The site on this MIP18 family-like domain-containing protein poses a mixed chemical problem. It consists largely of loops, where prolines, aromatic rings and aliphatic side chains lie among backbone polar groups and an acidic residue. An antibody Fv must cover that surface while compensating for the water it displaces. All structures and effects on binding described here come from computation, not experiment.

Target sequence: MTENTEDVVLEALRGVIDPEIGLNVVELGLIRDLEVENGHTKITMILTTPFCPYGPAMIEQVRRTADEASGGTTEVEIGTELWDPSMMEEGAGGDWGLF

Starting Fv: VH: QVQLQESGAGLVKPSETLSLTCGVAGGSSSKALYSWIRQPPGKGLEWIGEIYGSDETNYNPSLKSRVTISVDTSKSQFSLKLSSVTAADTAVYYCARLESDIEEEESTQYWGQGTLVTVSS VL: DIQMTQSPSILSASVGDRVTITCRASQSIYSFLAWYQQKPGKAPTLVIYDASSRASGVPSRFSGTESGTEFTLTISSLQPDDFATYYCQQYYSDPSTFGQGTKLEIK

Predicted structure:
């Protein structure tokens, strides 16, 4: 149950775009943990830059998107990891020149 | 490296419009968040509003019927208009810029030095 | 709107003291909290961002911590340059809001 639901939620989160970079939060590696238990989703998320002005809007969009995908409730927790380009999915950022 | 400077009339009559401009020197081509903050003499700080790009604004609900923030990218300026002012709008007005650098994994905040605007008849 | 309640309003202390200033948010703001220092006649300057990270050039005697909705700025050994007014700011939800300030005065 949880594995399939977790995959559905994670794929839905690819619709949430970081407006500063133009890539989605999943391919950027911003979703550090995602667990679904008893209809409640707990997500650990980080941001690409310290003091990020777009952070609050992205957090709310992640929460809403996860609610819609799971049909349940969602809690978003902010992780303490410093984002690094190596956290991106393979091939994300390709010819971008970010790295 | 980035420098901000507020300018505009320091004295405004009640019921008129307060108008300030913030000049931006040394800015990069990266997107930035521009904000206006005010501080009545001897009091705390109040966020007035912000603008992303040329047209994405958010205003303090307590002020939003009277506030317009705009950007003129050709002049490297952004501005504040606050209509129908009263003595309660007397304050030091600050402009600010927040920018992010993803490669360096940092954000930098810049403030102007502030300009006092007095609302008096 | 998210209310930031700052305490104390005035704090008297001596050079060398350890001082603590507190802000409490009316709801969760995660770590979207900044601390500012303001000297008379000057613009605020950033001390702490993201609740616990020091801004560039800020001495290590400044630190920030959080627990739930309570945020603390600590100065471990006051220096003469540290006497100023301190503000917290939440930037989690619009409108961004500030605490009312804490004036740190020489005893």
């Amino acid at each position: 149950m949880t594995e399939n639901t977790e995959d559905v939620v994670l794929e839905a989160l690819r619709g949430v775009i970081d407006p500063e970079i133009g890539l989605n939060v999943v391919e950027l590696g911003l979703i550090r943990d995602l667990e679904v238990e008893n209809g409640h989703t707990k997500i650990t998320m980080i941001l690409t830059t310290p003091f990020c002005p777009y952070g609050p809007a992205m957090i709310e969009q992640v929460r809403r998107t996860a609610d819609e995908a799971s049909g349940g409730t969602t809690e978003v927790e902010i992780g303490t990891e410093l984002w690094d380009p190596s956290m991106m999915e393979e091939g994300a950022g390709g010819d971008w020149g970010l790295f | 490296q980035v420098q901000l400077q507020e300018s505009g009339a320091g004295l405004v009559k009640p019921s008129e419009t307060l108008s300030l401009t913030c000049g931006v020197a040394g800015g990069s081509s990266s997107k930035a968040l521009y904000s206006w903050i005010r501080q009545p003499p001897g009091k705390g700080l109040e966020w007035i509003g912000e603008i992303y790009g040329s047209d994405e604004t958010n205003y303090n609900p307590s002020l939003k019927s009277r506030v317009t923030i705009s950007v003129d990218t050709s002049k490297s300026q952004f501005s504040l208009k606050l209509s129908s002012v009263t003595a309660a709008d007397t304050a030091v007005y600050y402009c600010a810029r927040l920018e992010s650098d993803i490669e360096e994994e940092e954000s930098t905040q810049y403030w102007g030095q502030g300009t006092l605007v007095t609302v008096s008849s | 709107d998210i209310q930031m309640t700052q305490s104390p309003s005035i704090l008297s202390a001596s050079v060398g003291d350890r001082v603590t200033i507190t802000c409490r948010a009316s709801q969760s703001i995660y770590s979207f909290l900044a601390w500012y220092q303001q000297k008379p006649g000057k613009a605020p300057t950033l001390v702490i961002y993201d609740a616990s990270s020091r801004a560039s050039g800020v001495p290590s005697r400044f630190s920030g911590t959080e627990s739930g909705t309570e945020f603390t700025l600590t100065i471990s050994s006051l220096q003469p340059d540290d006497f100023a007014t301190y503000y917290c700011q939440q930037y989690y939800s619009d409108p961004s809001t500030f605490g009312q300030g804490t004036k740190l005065e020489i005893k």

Numbering is sequential along each chain. Antibody residues are labelled heavy-chain or light-chain, and unlabelled residues belong to the target. Each mutant is made from, and compared with, the best design so far.

## Light-chain Y30V

Swap in light-chain Y30V and the Fv becomes a weaker predicted binder. The CDR-L1 tyrosine rests against I78 in a target strand, whereas the valine mutant cannot be placed reliably. Valine may be too short to reach the strand, and tyrosine stays.

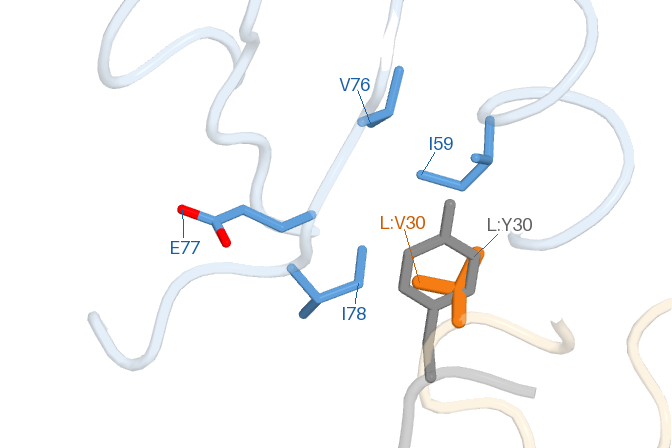
Light-chain Y30V near I59, V76 and I78, with the old side chain gray, the new one orange and target residues blue. The close-ups each come from a single predicted structure, whose polar contacts are dashed; some don't hold up in repeat predictions, and the text doesn't count them.

## Heavy-chain E105Q/Q109E

The heavy-chain E105Q/Q109E mutant is predicted to bind more tightly, and both mutations are kept. These CDR-H3 positions previously only grazed the target. Now the glutamine hydrogen-bonds to the T48 backbone and lies against P50, while the glutamate meets F51. An amide can donate a hydrogen bond where a carboxylate cannot, although either mutation could supply the gain.

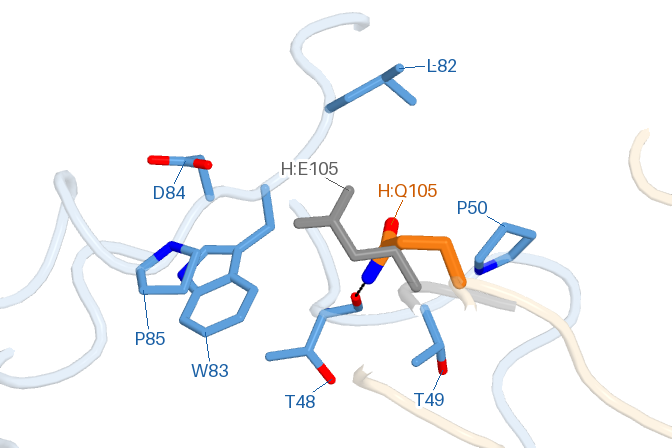
Heavy-chain E105Q near T48, P50, L82 and W83.

## Heavy-chain I102R

Heavy-chain I102R is expected to strengthen the complex and is carried forward. In CDR-H3, isoleucine touches I21, T49, W83 and W96. Arginine still meets I21 and W83, but adds a salt bridge to E20 and hydrogen bonds to T48 and T49. Its hydrocarbon stem and charged tip seem to suit this partly polar patch. Heavy-chain Y52, E56 and S100 also gain hydrogen bonds to E20, Y54 and the P50 backbone, respectively.

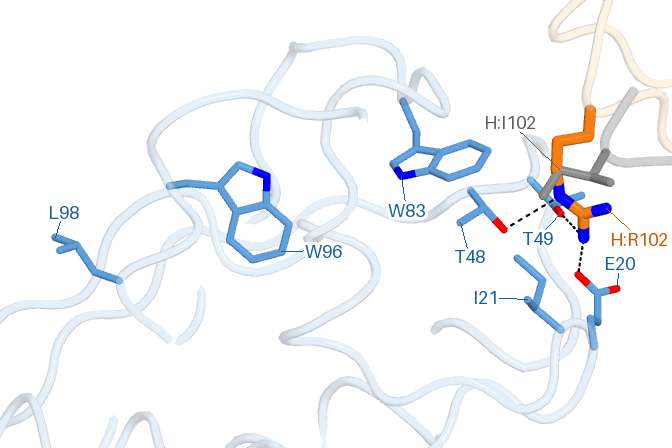
Heavy-chain I102R near E20, I21, T48, T49 and W83.

## Light-chain F32T

For light-chain F32T, the computed change in binding is a large decrease. The CDR-L1 phenylalanine covers L47 and the helical residues G55, P56 and I59. Threonine finds no lasting partner, the pose shifts, and the new hydrogen bonds from heavy-chain Y52, E56 and S100 disappear. The ring, which is retained, probably helps seat the whole Fv.

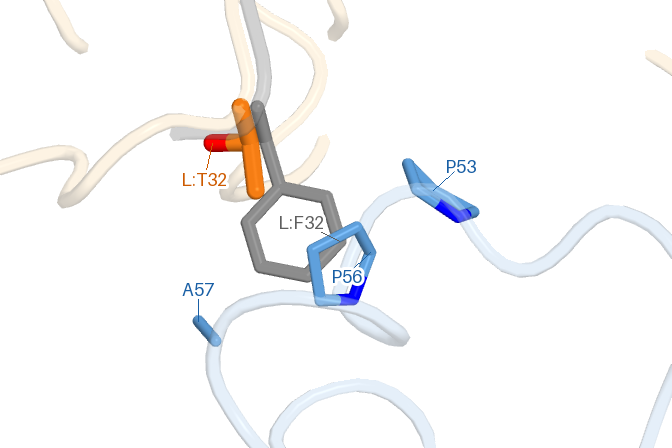
Light-chain F32T near P53, P56 and A57, with the earlier binder overlaid on the new pose.

## Heavy-chain R102Y/S107M

Introduce heavy-chain R102Y/S107M and modelled binding ends up far weaker, so neither mutation is kept. The arginine engaged E20, while the CDR-H3 serine bonded to the P50 backbone beside F51. Lost polar contacts or crowding by methionine are plausible causes, but no dependable pose emerges to distinguish them.

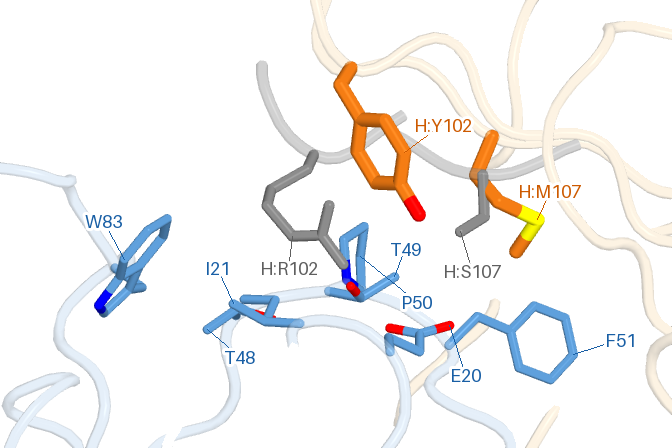
Heavy-chain R102Y/S107M overlaid on the earlier pose, near E20, P50, F51 and W83.

## Heavy-chain R102N/light-chain D50T

Taken together, heavy-chain R102N/light-chain D50T are predicted to loosen binding and are set aside. Asparagine trades the arginine's network for a bond to the W83 backbone. In CDR-L2, threonine touches I78 but lacks the aspartate's bond to the F51 backbone. The Fv shifts and loses bonds to the T48 and P50 backbones, which the new contacts apparently cannot offset.

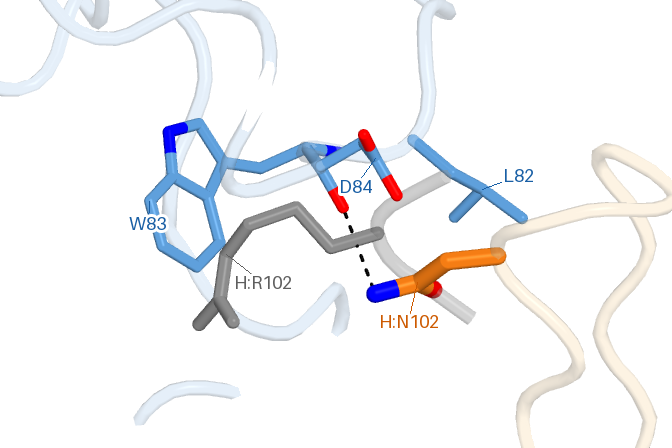
Heavy-chain R102N near L82, W83 and D84, with the earlier binder overlaid on the new pose.

## Heavy-chain L98F/E106Q

Heavy-chain L98F/E106Q is expected to weaken the complex and is dropped. Both CDR-H3 positions keep their partners, the first lying against F51 and the second brushing P50. However, heavy-chain S107 loses its bond to the P50 backbone, perhaps because the added bulk or altered charge disturbs the loop.

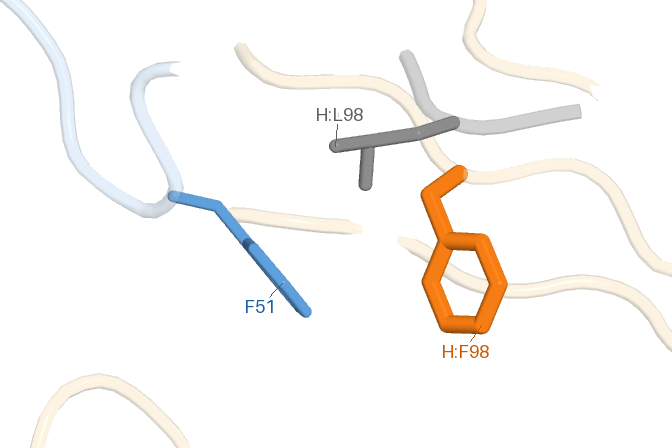
Heavy-chain L98F beside F51.

## Heavy-chain Y52F/R102F

With heavy-chain Y52F/R102F, computed binding falls sharply, and the pair is discarded. Removing the CDR-H2 tyrosine's hydroxyl removes its hydrogen bond to E20. The ring replacing arginine meets I21, W83 and F99 but cannot form the salt bridge. Depriving E20 of both partners probably outweighs the new nonpolar contact.

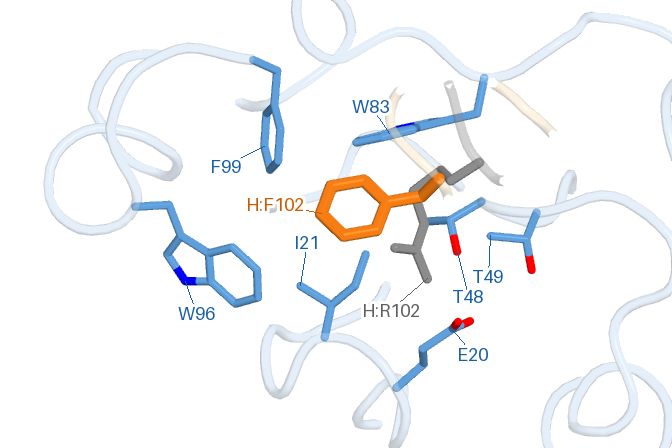
Heavy-chain R102F near E20, I21, W83 and F99.

## Heavy-chain R102M/S107Y

Swap in heavy-chain R102M/S107Y and the result is a much weaker predicted binder, which is not retained. Its placement is uncertain, so any explanation is tentative. Methionine lacks the charged group that engaged E20, T48 and T49, and tyrosine may not fit the serine's space beside P50 and F51.

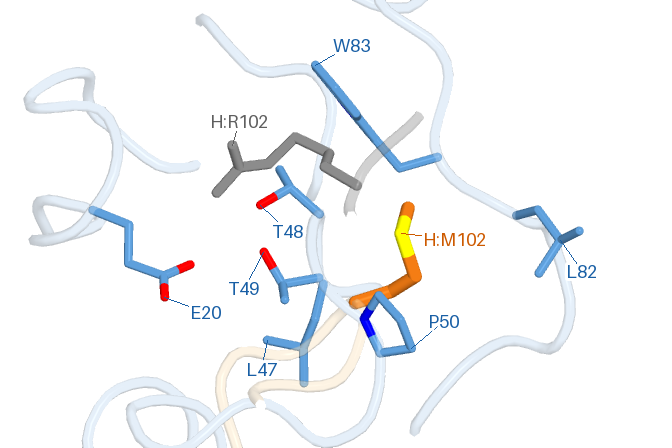
Heavy-chain R102M overlaid on the earlier pose, near E20, T48, T49 and W83.

## Light-chain Y30D/F32Y

The light-chain Y30D/F32Y mutant is predicted to bind far less tightly and is rejected. The original rings cover a nonpolar surface running from L47 and P56 to V76 and I78. Aspartate would bring a charge to it and tyrosine a hydroxyl, both potentially costly to bury, though the mutant yields no trustworthy pose.

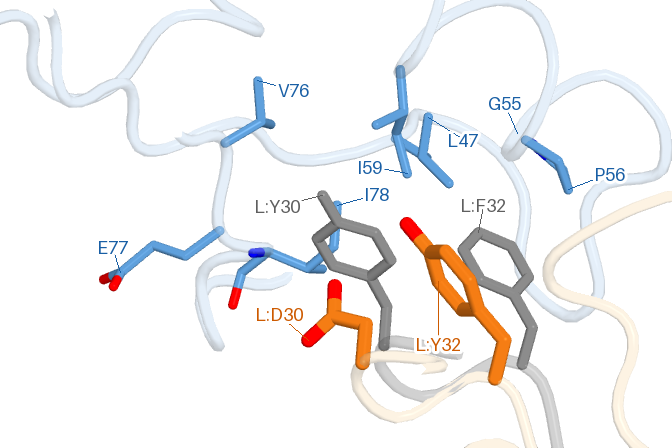
Light-chain Y30D/F32Y overlaid on the earlier pose, near L47, P56, I59 and I78.

## Heavy-chain K31W

Heavy-chain K31W is expected to weaken the complex, so lysine remains. This CDR-H1 residue only skims Y54, whereas tryptophan presses against E20 and P53. Heavy-chain Y52 loses its bond to E20, suggesting that the indole covers the carboxylate at the expense of a better partner.

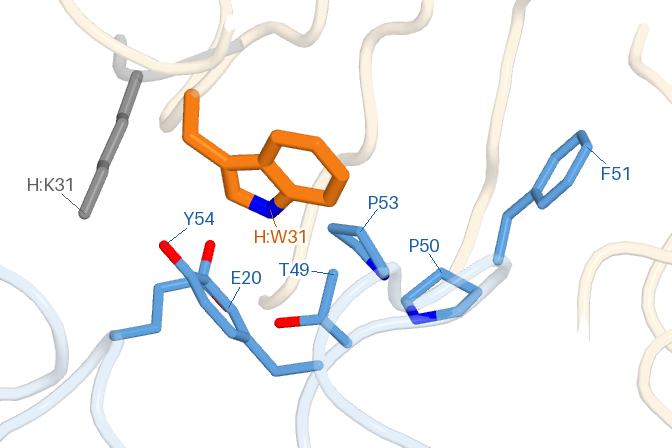
Heavy-chain K31W near E20, P53 and Y54.

## Heavy-chain E56D/R102F

The computed effect of heavy-chain E56D/R102F is a decrease in binding, and neither mutation is adopted. In CDR-H2, the shorter aspartate loses the hydrogen bond to Y54. Phenylalanine touches E20, I21, W83 and F99. E20 gains other hydrogen bonds, including one from heavy-chain S100, but loses its salt bridge and its bond to heavy-chain Y52, so compensation appears incomplete.

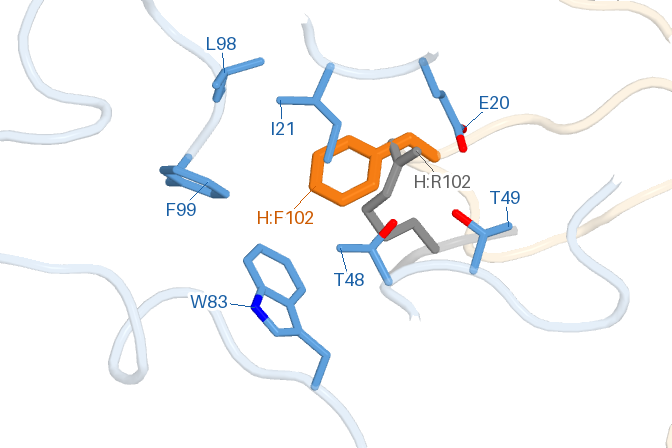
Heavy-chain R102F among E20, I21, W83 and F99.

## Heavy-chain E103F

Introduce heavy-chain E103F and the Fv becomes a stronger predicted binder, so the mutation is kept. The CDR-H3 glutamate has no consistent partner, while phenylalanine reaches P85 and L98 of the target. Covering this additional nonpolar patch probably outweighs the loss of the bond between heavy-chain R102 and T48.

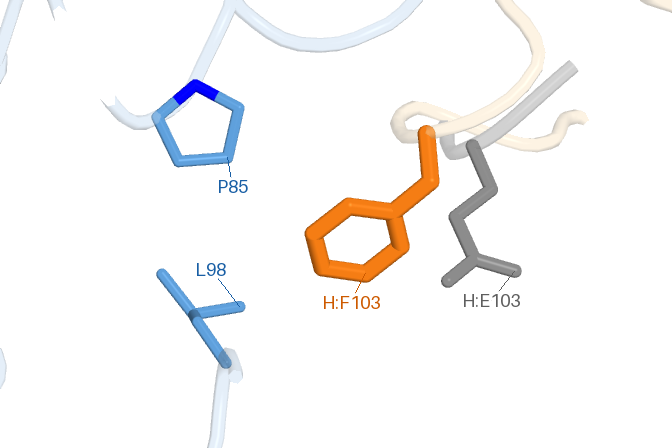
Heavy-chain E103F beside target P85 and L98.

## Light-chain D50G/Y92H

The light-chain D50G/Y92H mutant is predicted to bind much less tightly and goes no further. Glycine cannot reproduce the aspartate's bond to the F51 backbone, and heavy-chain S100 loses its bond to P50. In CDR-L3, histidine still meets P56. The missing backbone bonds are a likely cause, but histidine may also contribute.

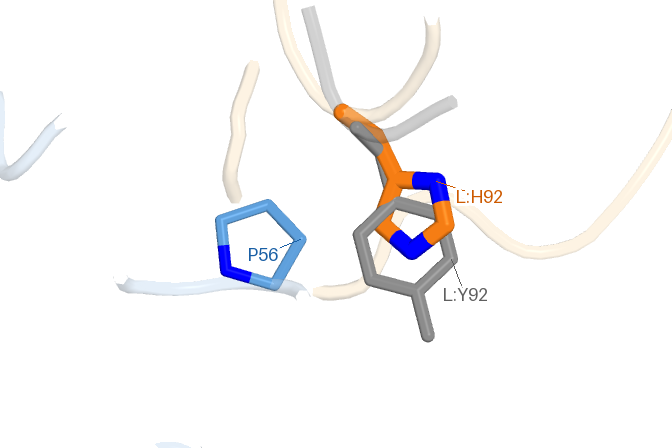
Light-chain Y92H beside P56.

## Heavy-chain L98I/light-chain S31T

Heavy-chain L98I/light-chain S31T is expected to strengthen the complex, and both mutations are retained. Isoleucine preserves the contact with F51, while the CDR-L1 threonine, with its extra methyl group, reaches I78 where serine had no stable contact. Contacts with P50 and V76 also return elsewhere. A closer fit may explain the gain, which cannot be assigned to either mutation alone.

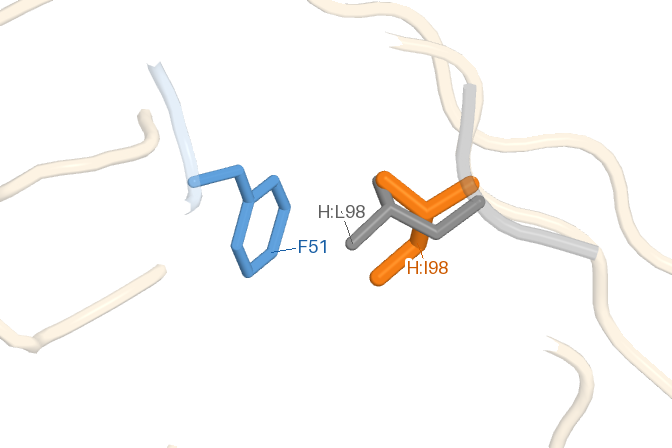
Heavy-chain L98I beside F51.

## Light-chain Y30W/D50N

For light-chain Y30W/D50N, computed binding drops steeply, and the pair is not kept. Tryptophan lies along V76, E77 and I78 but gives up the tyrosine's contact with I59. Asparagine merely brushes P50, and the bond to the F51 backbone disappears, as does that from heavy-chain S100 to P50. An amide may be a poorer acceptor here than a carboxylate, although the larger ring could share responsibility.

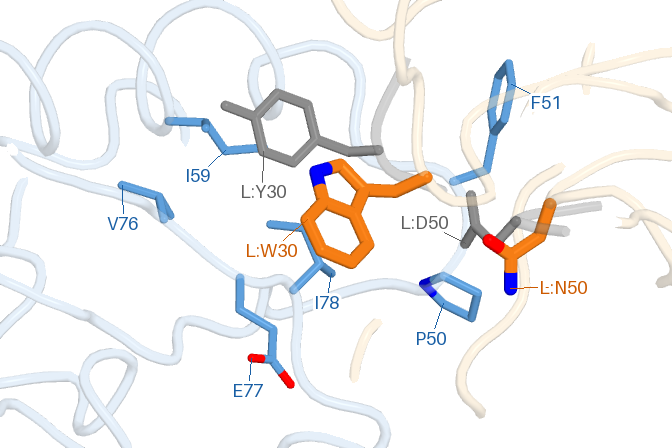
Light-chain Y30W/D50N near P50, F51, I59, V76 and I78.

## What the site favors

The best design overall carries heavy-chain L98I/I102R/E103F/E105Q/Q109E and light-chain S31T. It has a confidently modelled interface and is predicted to bind far better than the starting Fv.

Final Fv: VH: QVQLQESGAGLVKPSETLSLTCGVAGGSSSKALYSWIRQPPGKGLEWIGEIYGSDETNYNPSLKSRVTISVDTSKSQFSLKLSSVTAADTAVYYCARIESDRFEQESTEYWGQGTLVTVSS VL: DIQMTQSPSILSASVGDRVTITCRASQSIYTFLAWYQQKPGKAPTLVIYDASSRASGVPSRFSGTESGTEFTLTISSLQPDDFATYYCQQYYSDPSTFGQGTKLEIK

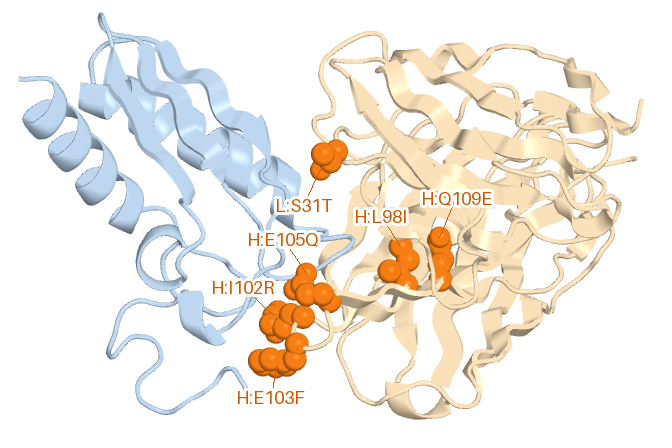
The final complex, with the target pale blue, the binder pale orange and side chains that differ from the start as orange spheres.

The predictions favor aromatic rings over the target's nonpolar patches: light-chain F32 at L47, P56 and I59, light-chain Y30 at V76 and I78, and heavy-chain F103 at P85 and L98. Light-chain T31 adds to the cover on I78, while heavy-chain I98 and the small heavy-chain S107 surround F51 together with light-chain L46, Y49 and Y91.

They also favor polar partners for the loop backbone, namely heavy-chain Q105 for T48, heavy-chain S100 for P50 and light-chain D50 for F51, with heavy-chain Y52 and E56 bonding to E20 and Y54. Arginine is the preferred residue among those tried at heavy-chain 102. In the final model it lies against I21, T48 and W83 and bonds to T49, although its earlier salt bridge is not evident.

The predictions disfavor shrinking the CDR-L1 rings or crowding E20 with tryptophan. On the less direct evidence of paired mutations, they also disfavor enlarging heavy-chain residues 98 or 107 and replacing heavy-chain R102 or light-chain D50.